Target, phosphoglycolate phosphatase from the PVC group: MKWLLVFDLDGTLIDSRADLAGAVNRVRKEFGVAPLSLERVTSFIGDGIAKLVERSFADVEVDGDVVLERYRVVYGEQSVNHTLLYPGVREGLERLVKAGMRCAVLTNKPGAVSRAILEKLELMDCLRGVVGAEDGFALKPSPAGLISLMNRMGVEPEHCWMVGDHHTDLLAGEAAGVRTAFAAYGFGTTGGAKPTAHFASFSDGVEYFLRT

Starting design, a 74-residue minibinder: SELEDLSPDEQEEERAARLERAQERLEDLKFFFAMHKKAYKANGGKGKERYLKGKAVFERLIRKTEKKIKRLQQ

The predicted pose of the binder on its target:
């Protein structure tokens, strides 16, 4: 089957926890407050930068817009310091593309920094599109970005998958009428959603799509 | 690279496939850049600094892809 495969970024293609938490804690230090644990910051990832900042600074009486802008600058300076691809991602995407599949990214992370990360990690050559926050579509769990990618490529929902490690991914796929796959190797949760497939690793997902 | 492990005919087929994919990516980048511009205008020009940062990323990616296409065309 020649699928359109739409992937989340954080927790699916990249492990970005260290850089996201690092940026949170640099900004917290600027405001004179104690750092949060990696685990605590990780629990805030998936609903976009505004929610990440809101939750990460809930204990601090500061202007939310000021903190958000500081976080954007700080994270933009360090977005790839410790961020790694999950095992098998580059090779797996190359295999999927060579097999005639189309791959794209749909993320609640700002689109500009997402494209910069993907460029630095040398994945842009495998992708037909990257849609992130501030690219003109409502965030996941809205299906808007996913529908935009399907329309761009002329793909019906039955030939598309949404792959991610967070409930917003699964809900966006369901709302768009596409099959969903849960990246169990990431750091999010299903939130009670019922995906079509579960992948214990990115490579397991690649093998699944190649045989299906 | 795995290209050097291919026969001459297979190397040319792979180069042509890479060229076609690069051309498709260039058209995708141009399309999504246009959408980035439309979203900014539809929002009444709010967030100009963020818009300009996104514009710069698109322009860099387009330039890189154009250079790749030229190299693959020889």
């Amino acid at each position: 089957m020649k699928w359109l495969l739409v992937f989340d970024l954080d927790g699916t293609l990249i492990d970005s926890r260290a850089d996201l938490a690092g940026a949170v804690n640099r900004v917290r230090k600027e405001f004179g407050v104690a750092p949060l644990s990696l685990e605590r910051v990780t629990s805030f990832i998936g609903d976009g930068i505004a929610k990440l900042v809101e939750r990460s600074f809930a204990d601090v009486e500061v202007d939310g817009d000021v903190v958000l802008e500081r976080y954007r600058v700080v994270y933009g300076e360090q977005s790839v310091n410790h961020t790694l691809l999950y095992p098998g991602v580059r090779e797996g995407l190359e295999r999927l593309v060579k097999a005639g599949m189309r791959c794209a990214v749909l993320t609640n992370k700002p689109g500009a920094v997402s494209r910069a990360i993907l460029e630095k990690l040398e994945l842009m050559d495998c992708l037909r599109g990257v849609v992130g926050a501030e690219d003109g579509f409502a965030l996941k769990p809205s299906p808007a970005g996913l529908i935009s990618l399907m329309n761009r490529m002329g793909v019906e929902p039955e030939h598309c998958w949404m792959v991610g490690d967070h409930h917003t991914d699964l809900l966006a796929g369901e709302a768009a009428g596409v099959r969903t796959a849960f990246a169990a190797y990431g750091f999010g949760t299903t939130g009670g959603a019922k995906p079509t497939a579960h992948f214990a690793s990115f490579s397991d997902g690649v093998e699944y799509f190649l045989r299906t | 690279s795995e290209l050097e492990d291919l026969s001459p005919d297979e190397q040319e087929e792979e180069r042509a496939a890479r060229l076609e994919r690069a051309q498709e990516r260039l058209e995708d980048l141009k399309f999504f850049f246009a959408m980035h511009k439309k979203a900014y205008k539809a929002n009444g020009g709010k967030g100009k600094e963020r818009y300009l940062k996104g514009k710069a990323v698109f322009e860099r990616l387009i330039r890189k892809t154009e250079k790749k296409i030229k190299r693959l065309q020889q």

The site centres on target loop residues between Leu127 and Phe137, flanked by helices that present Arg115, Glu119, Met124, Asp125, Leu149 and Arg152. It is a charged surface with small nonpolar patches. Binder helix 1 runs past target Asp125, Arg128 and Arg152, while helix 2 covers Arg115 and Glu119. All structures and binding effects described here are computed, and none has been measured.

Each variant carries one mutation and is compared with the template, the best design so far, initially the starting design.

## Variant 1: tyrosine at 28

With tyrosine in place of binder Asp28, predicted affinity falls sharply. On helix 1, the aspartate lies against target Arg128 and forms salt bridges with both Arg128 and Arg152. Tyrosine removes the charge and adds bulk, either of which could explain why the variant has no reliable pose.

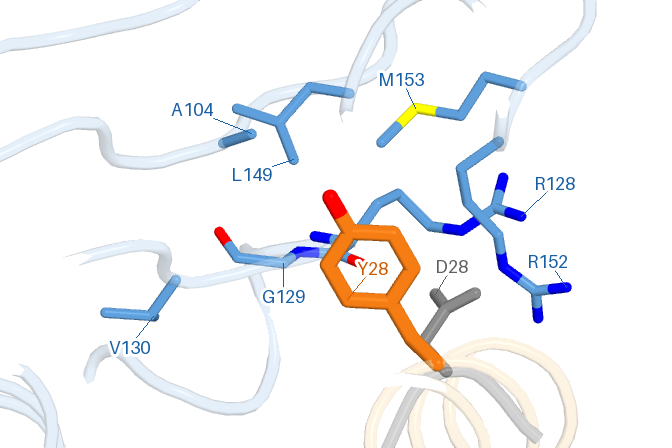
Tyrosine (orange) in place of Asp28 (gray), overlaid on the template's pose, with target residues including Arg128 and Arg152 in blue. Each close-up shows one of several predicted models, with close polar atoms joined by dashes; a bond that most other predictions lack is treated as absent in the text.

## Variant 2: proline at 28

Proline in place of binder Asp28 scores far below the template. The binder cannot be placed with confidence. Proline cannot pair with the two target arginines, and it may also distort helix 1 because it lacks a backbone amide hydrogen.

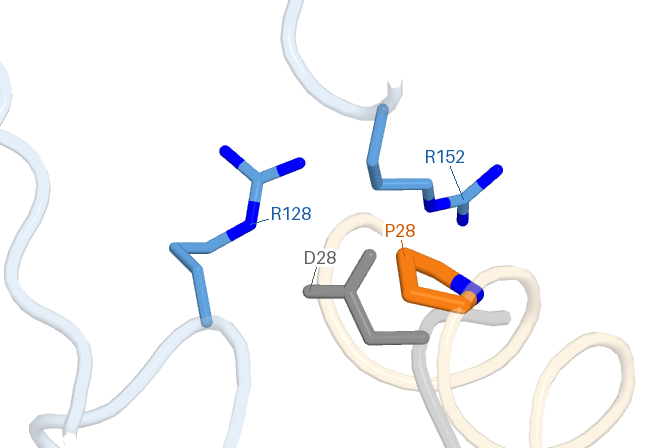
Proline in place of Asp28, overlaid on the template's pose beside target Arg128 and Arg152.

## Variant 3: lysine at 25

Lysine in place of binder Arg25 comes out far behind in the prediction. This helix 1 arginine rests on target Asp125, pairs with its charge and hydrogen-bonds to its backbone. Lysine keeps the charge, so arginine's broad hydrogen-bonding head probably matters, though the new pose is too uncertain to show this.

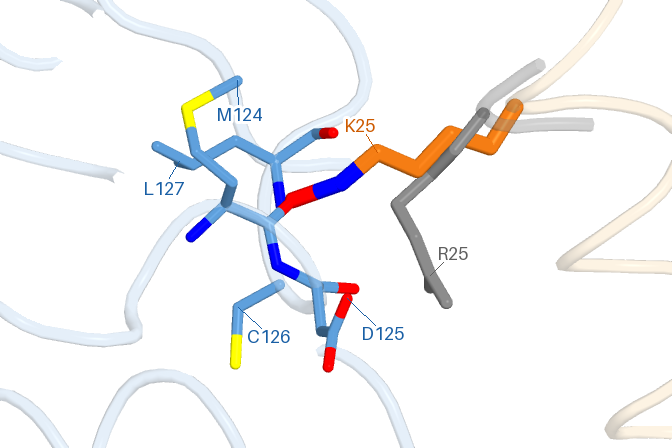
Lysine in place of Arg25, with target Met124 through Leu127.

## Variant 4: arginine at 27

Predicted affinity falls steeply with arginine in place of binder Glu27. The glutamate, on helix 1, has a backbone hydrogen bond with target Arg152, which a new side chain could in principle preserve. No dependable pose emerges, and repulsion from the target's arginine is a plausible cause.

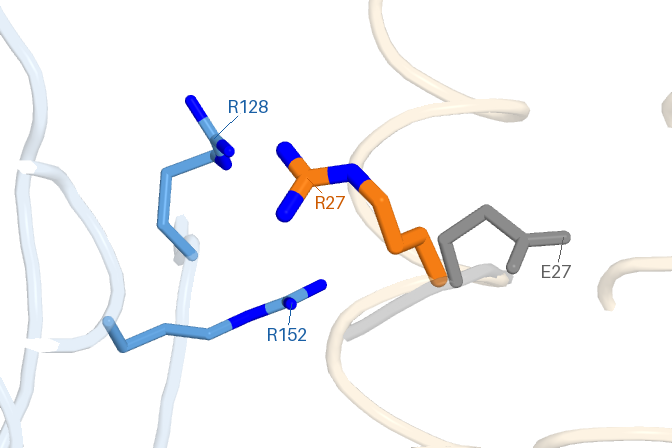
Arginine in place of Glu27, overlaid on the template's pose near target Arg128 and Arg152.

## Variant 5: tyrosine at 58

Tyrosine in place of binder Phe58 scores far below the template. The phenylalanine ring on helix 2 sits against target Arg115. An added hydroxyl may lack room or a hydrogen-bond partner, but the variant's placement is too doubtful to tell.

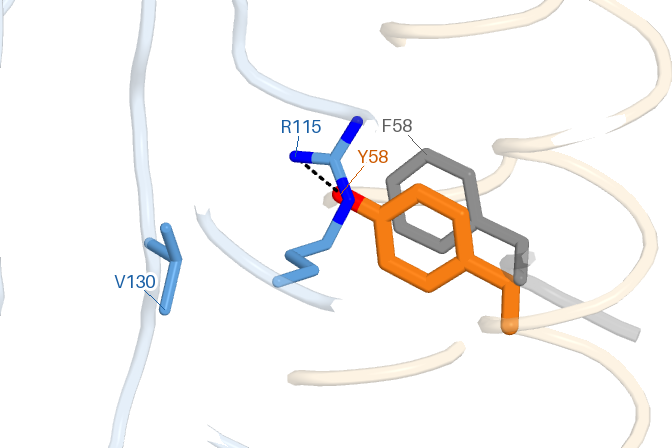
Tyrosine in place of Phe58, with target Arg115 and Val130.

## Variant 6: aspartate at 36

With aspartate in place of binder His36, the design comes out far behind in the prediction. The helix 1 histidine only grazes target Glu134 and Asp135. A third acid beside these two would likely be repelled, which may be why no credible pose is found.

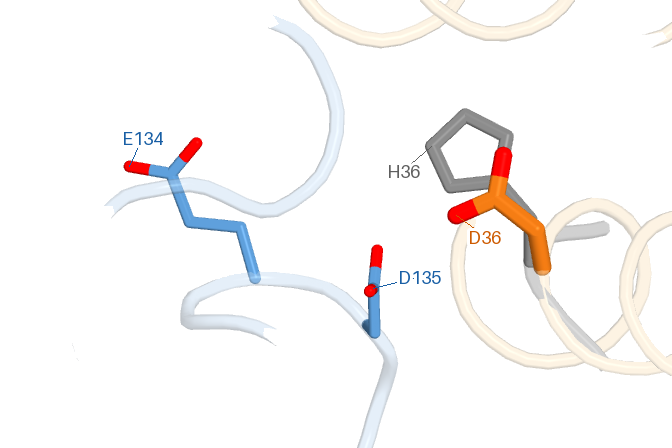
Aspartate in place of His36, with target Glu134 and Asp135.

## Variant 7: serine at 61

Serine in place of binder Leu61 brings a large fall in predicted affinity. From helix 2, leucine nestles against target Arg115, Glu119 and Met124. Small, polar serine probably cannot cover the methionine and the hydrocarbon stems of the charged residues, and the binding mode becomes uncertain.

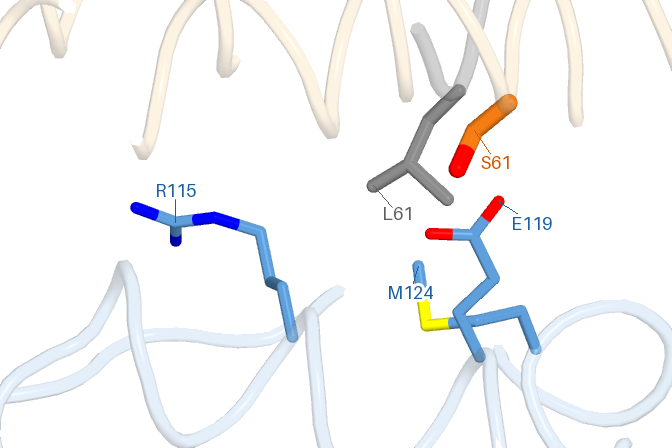
Serine in place of Leu61, with target Arg115, Glu119 and Met124.

## Variant 8: glutamine at 24

Glutamine in place of binder Glu24 comes out ahead in the prediction. The glutamate on helix 1 merely brushes target Arg128, whereas glutamine settles against it, although binder Arg21 loses contact with target Val97. The acid has no salt bridge to give up, so a neutral amide may offer closer packing at little cost. This variant becomes the template.

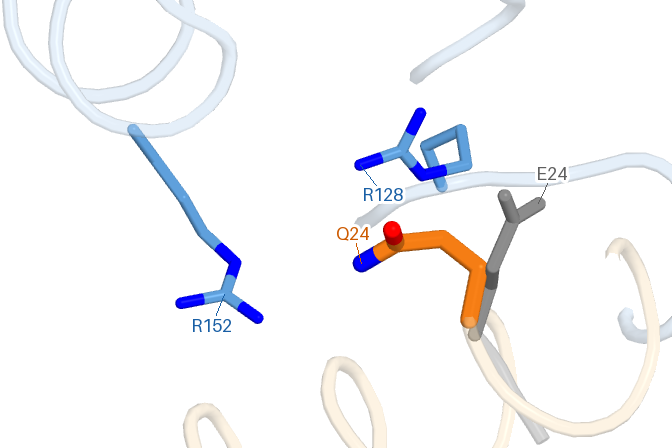
Glutamine in place of Glu24, with target Arg128 and Arg152.

## Variant 9: glutamine at 32

Glutamine in place of binder Phe32 scores far below the new template. There, the helix 1 ring lies on target Gly129, whose lack of a side chain lets a flat group approach the backbone. Glutamine only skims target Arg115 and Arg128 through Val130. Binder Met35 and Val57 also lose their respective contacts with target Phe137 and Glu119, suggesting that the ring helps seat both helices.

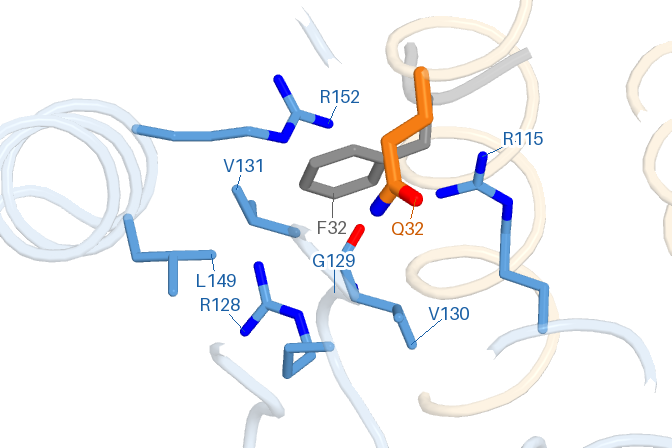
Glutamine in place of Phe32, with target residues including Gly129, Val131, Leu149 and Arg152.

## Variant 10: tyrosine at 36

With tyrosine in place of binder His36, predicted affinity rises sharply. In the current template, histidine lightly touches target Arg115. Tyrosine also reaches target Ala112, Glu134 and Asp135, all just as lightly. Elsewhere, binder Arg21 regains target Val97, and target Glu119 gains a salt bridge with binder Lys64 while losing contact with binder Val57.

The tyrosine's faint contacts do not explain so large a gain, though the bigger ring may subtly reseat the binder. The template now carries Gln24 and Tyr36.

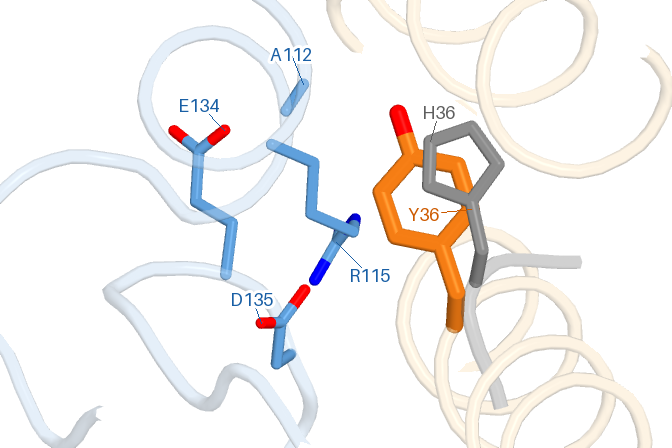
Tyrosine in place of His36, with target Ala112, Arg115, Glu134 and Asp135.

## Variant 11: tryptophan at 58

Tryptophan in place of binder Phe58 comes out far behind in the prediction. The binder shifts, and the ring meets target Ala184 and Ala200 instead of Arg115. Binder Gln24, Phe32 and Ala39 lose their packing against target Arg128, Gly129 and Asp135, respectively. Together with the tyrosine result at 58, this suggests little room for anything larger than phenylalanine.

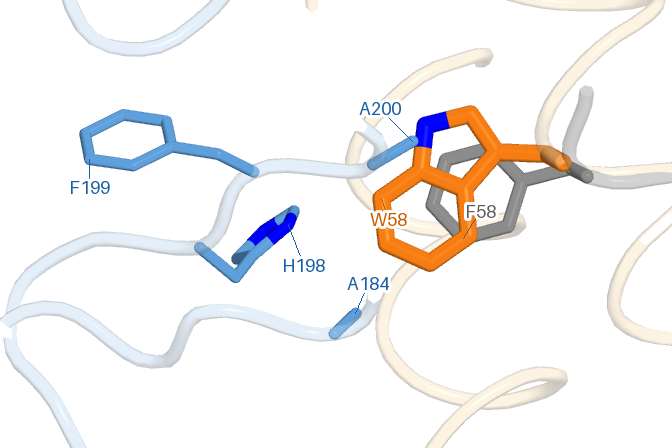
Tryptophan in place of Phe58, with the template overlaid on the new pose near target Ala184 and His198 through Ala200.

## Variant 12: lysine at 25 on the current template

Lysine in place of binder Arg25, now alongside Gln24 and Tyr36, scores below the template. Lysine hydrogen-bonds to the backbone of target Met124 and Leu127 but gives up arginine's hold on Asp125. Binder Asp28 also stops packing against target Arg128, and binder Lys64 loses its salt bridge to target Glu119. The setback is milder than in variant 3, yet charge alone again appears insufficient.

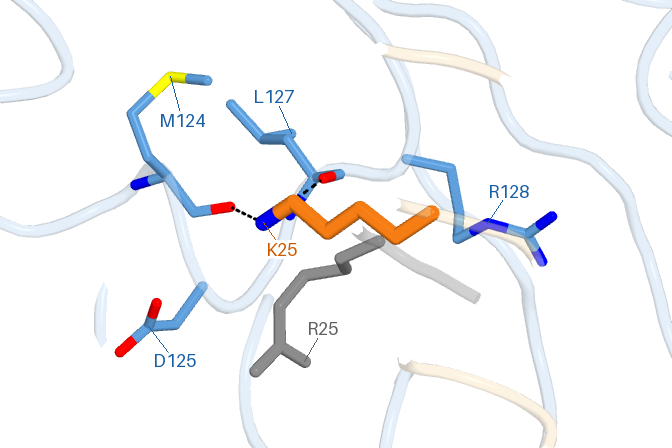
Lysine in place of Arg25, with target Met124, Asp125, Leu127 and Arg128.

## Variant 13: histidine at 50

Histidine in place of binder Arg50 leaves predicted affinity about level. The helix 2 arginine forms salt bridges with target Glu69 and Glu134 but presses against the like-charged Arg72. Histidine hydrogen-bonds to Glu69 and rests against it and Arg72, while binder Arg21 loses target Val97. Relief from repulsion may offset the lost bridges. The template keeps Arg50.

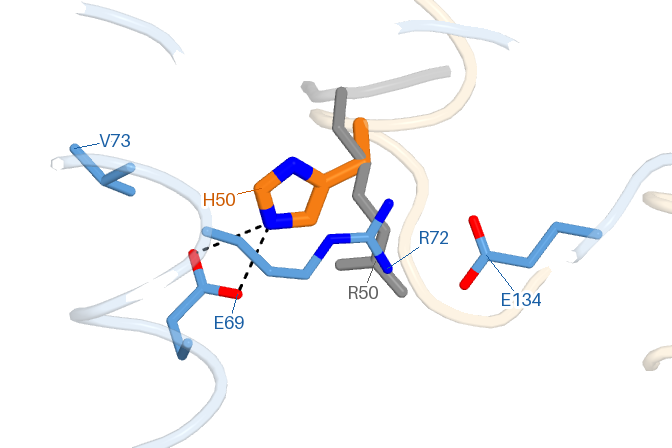
Histidine in place of Arg50, with target Glu69, Arg72, Val73 and Glu134.

## Variant 14: histidine at 21

Histidine in place of binder Arg21 scores far below the template. The helix 1 arginine reaches target Val97, and the variant has no trustworthy pose. That contact alone does not explain the drop, since variants 8 and 13 lose it without falling behind. Arginine's charge or its greater preference for helices may contribute.

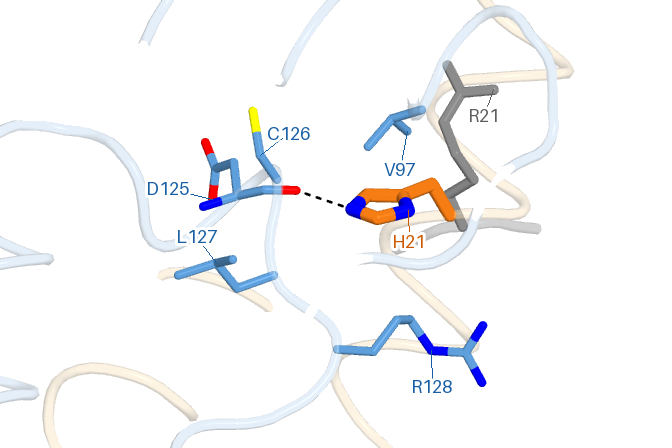
Histidine in place of Arg21, with target Val97 and Asp125 through Arg128.

## Variant 15: leucine at 31

Predicted affinity falls a long way with leucine in place of binder Phe31. The helix 1 ring lies against target Arg152. Leucine is also nonpolar, so the arginine may favor a flat aromatic face, although the variant's own contacts remain unresolved.

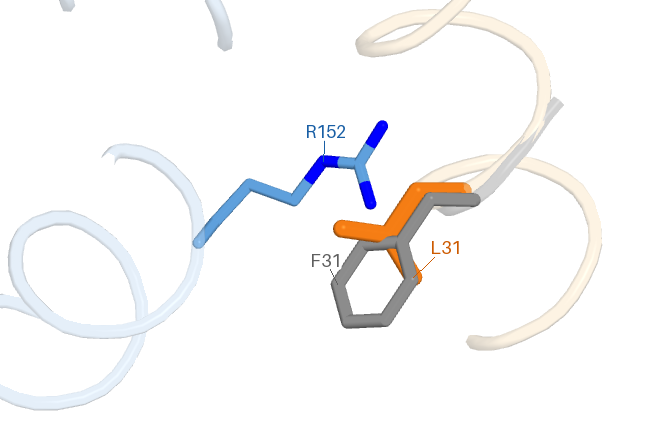
Leucine in place of Phe31, overlaid on the template's pose beside target Arg152.

## Variant 16: glutamine at 28

With glutamine in place of binder Asp28, the design comes out far behind in the prediction. Its pose is uncertain, and a neutral amide cannot reproduce the salt bridges to target Arg128 and Arg152. Tyrosine, proline and glutamine differ widely in shape, making lost charge the simplest shared explanation.

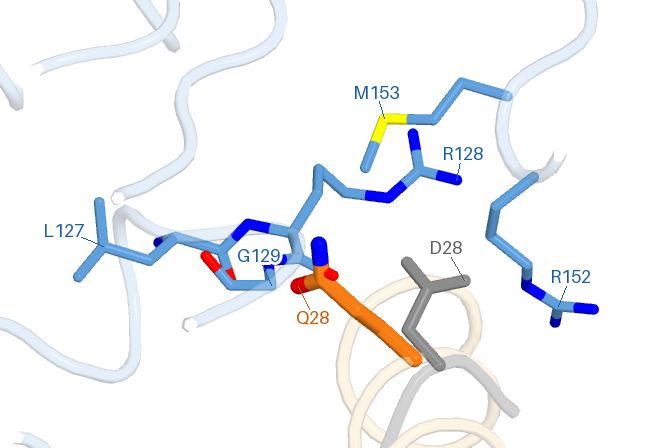
Glutamine in place of Asp28, overlaid on the template's pose with target residues including Arg128 and Arg152.

## The best design and what the predictions favor

The best design is variant 10: SELEDLSPDEQEEERAARLERAQQRLEDLKFFFAMYKKAYKANGGKGKERYLKGKAVFERLIRKTEKKIKRLQQ

It carries glutamine in place of Glu24 and tyrosine in place of His36, scores far above the starting design, and has a confidently predicted interface.

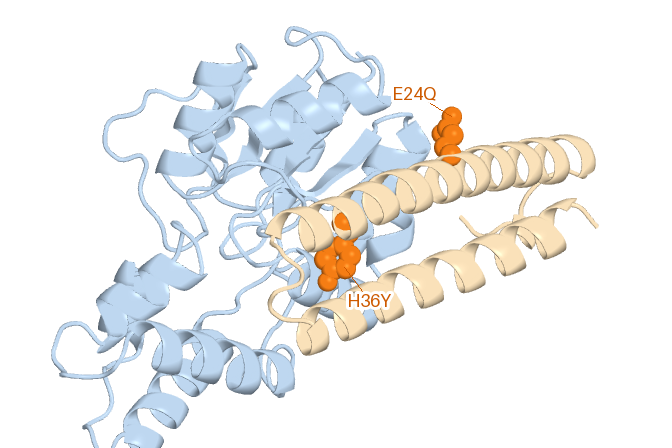
The whole final complex, with the target pale blue, the binder pale orange, and Gln24 and Tyr36 as orange spheres.

On binder helix 1, the predictions favor aspartate at 28 to pair with target Arg128 and Arg152, and arginine at 25 to hold target Asp125. They favor phenylalanine at 31 against target Arg152, and at 32 over target Gly129, Val131 and Leu149. Neutral glutamine suits 24 and tyrosine suits 36, though the latter is tested only alongside Gln24. Arginine is preferred at 21 for reasons that remain unclear.

On binder helix 2, they favor phenylalanine at 58 against target Arg115 and nonpolar leucine at 61 beside target Met124. Position 50 accepts either arginine or histidine. Binder Arg60 and Lys64 pair with target Glu119, and binder Lys68 with target Asp125, but no variant tests these positions.

The predictions weigh against removing the charge at 28, putting a positive charge at 27 or an acid at 36, enlarging the ring at 58, and making 32 or 61 small or polar. Even conservative mutations, such as lysine at 25, leucine at 31 and tyrosine at 58, lower predicted affinity at this site.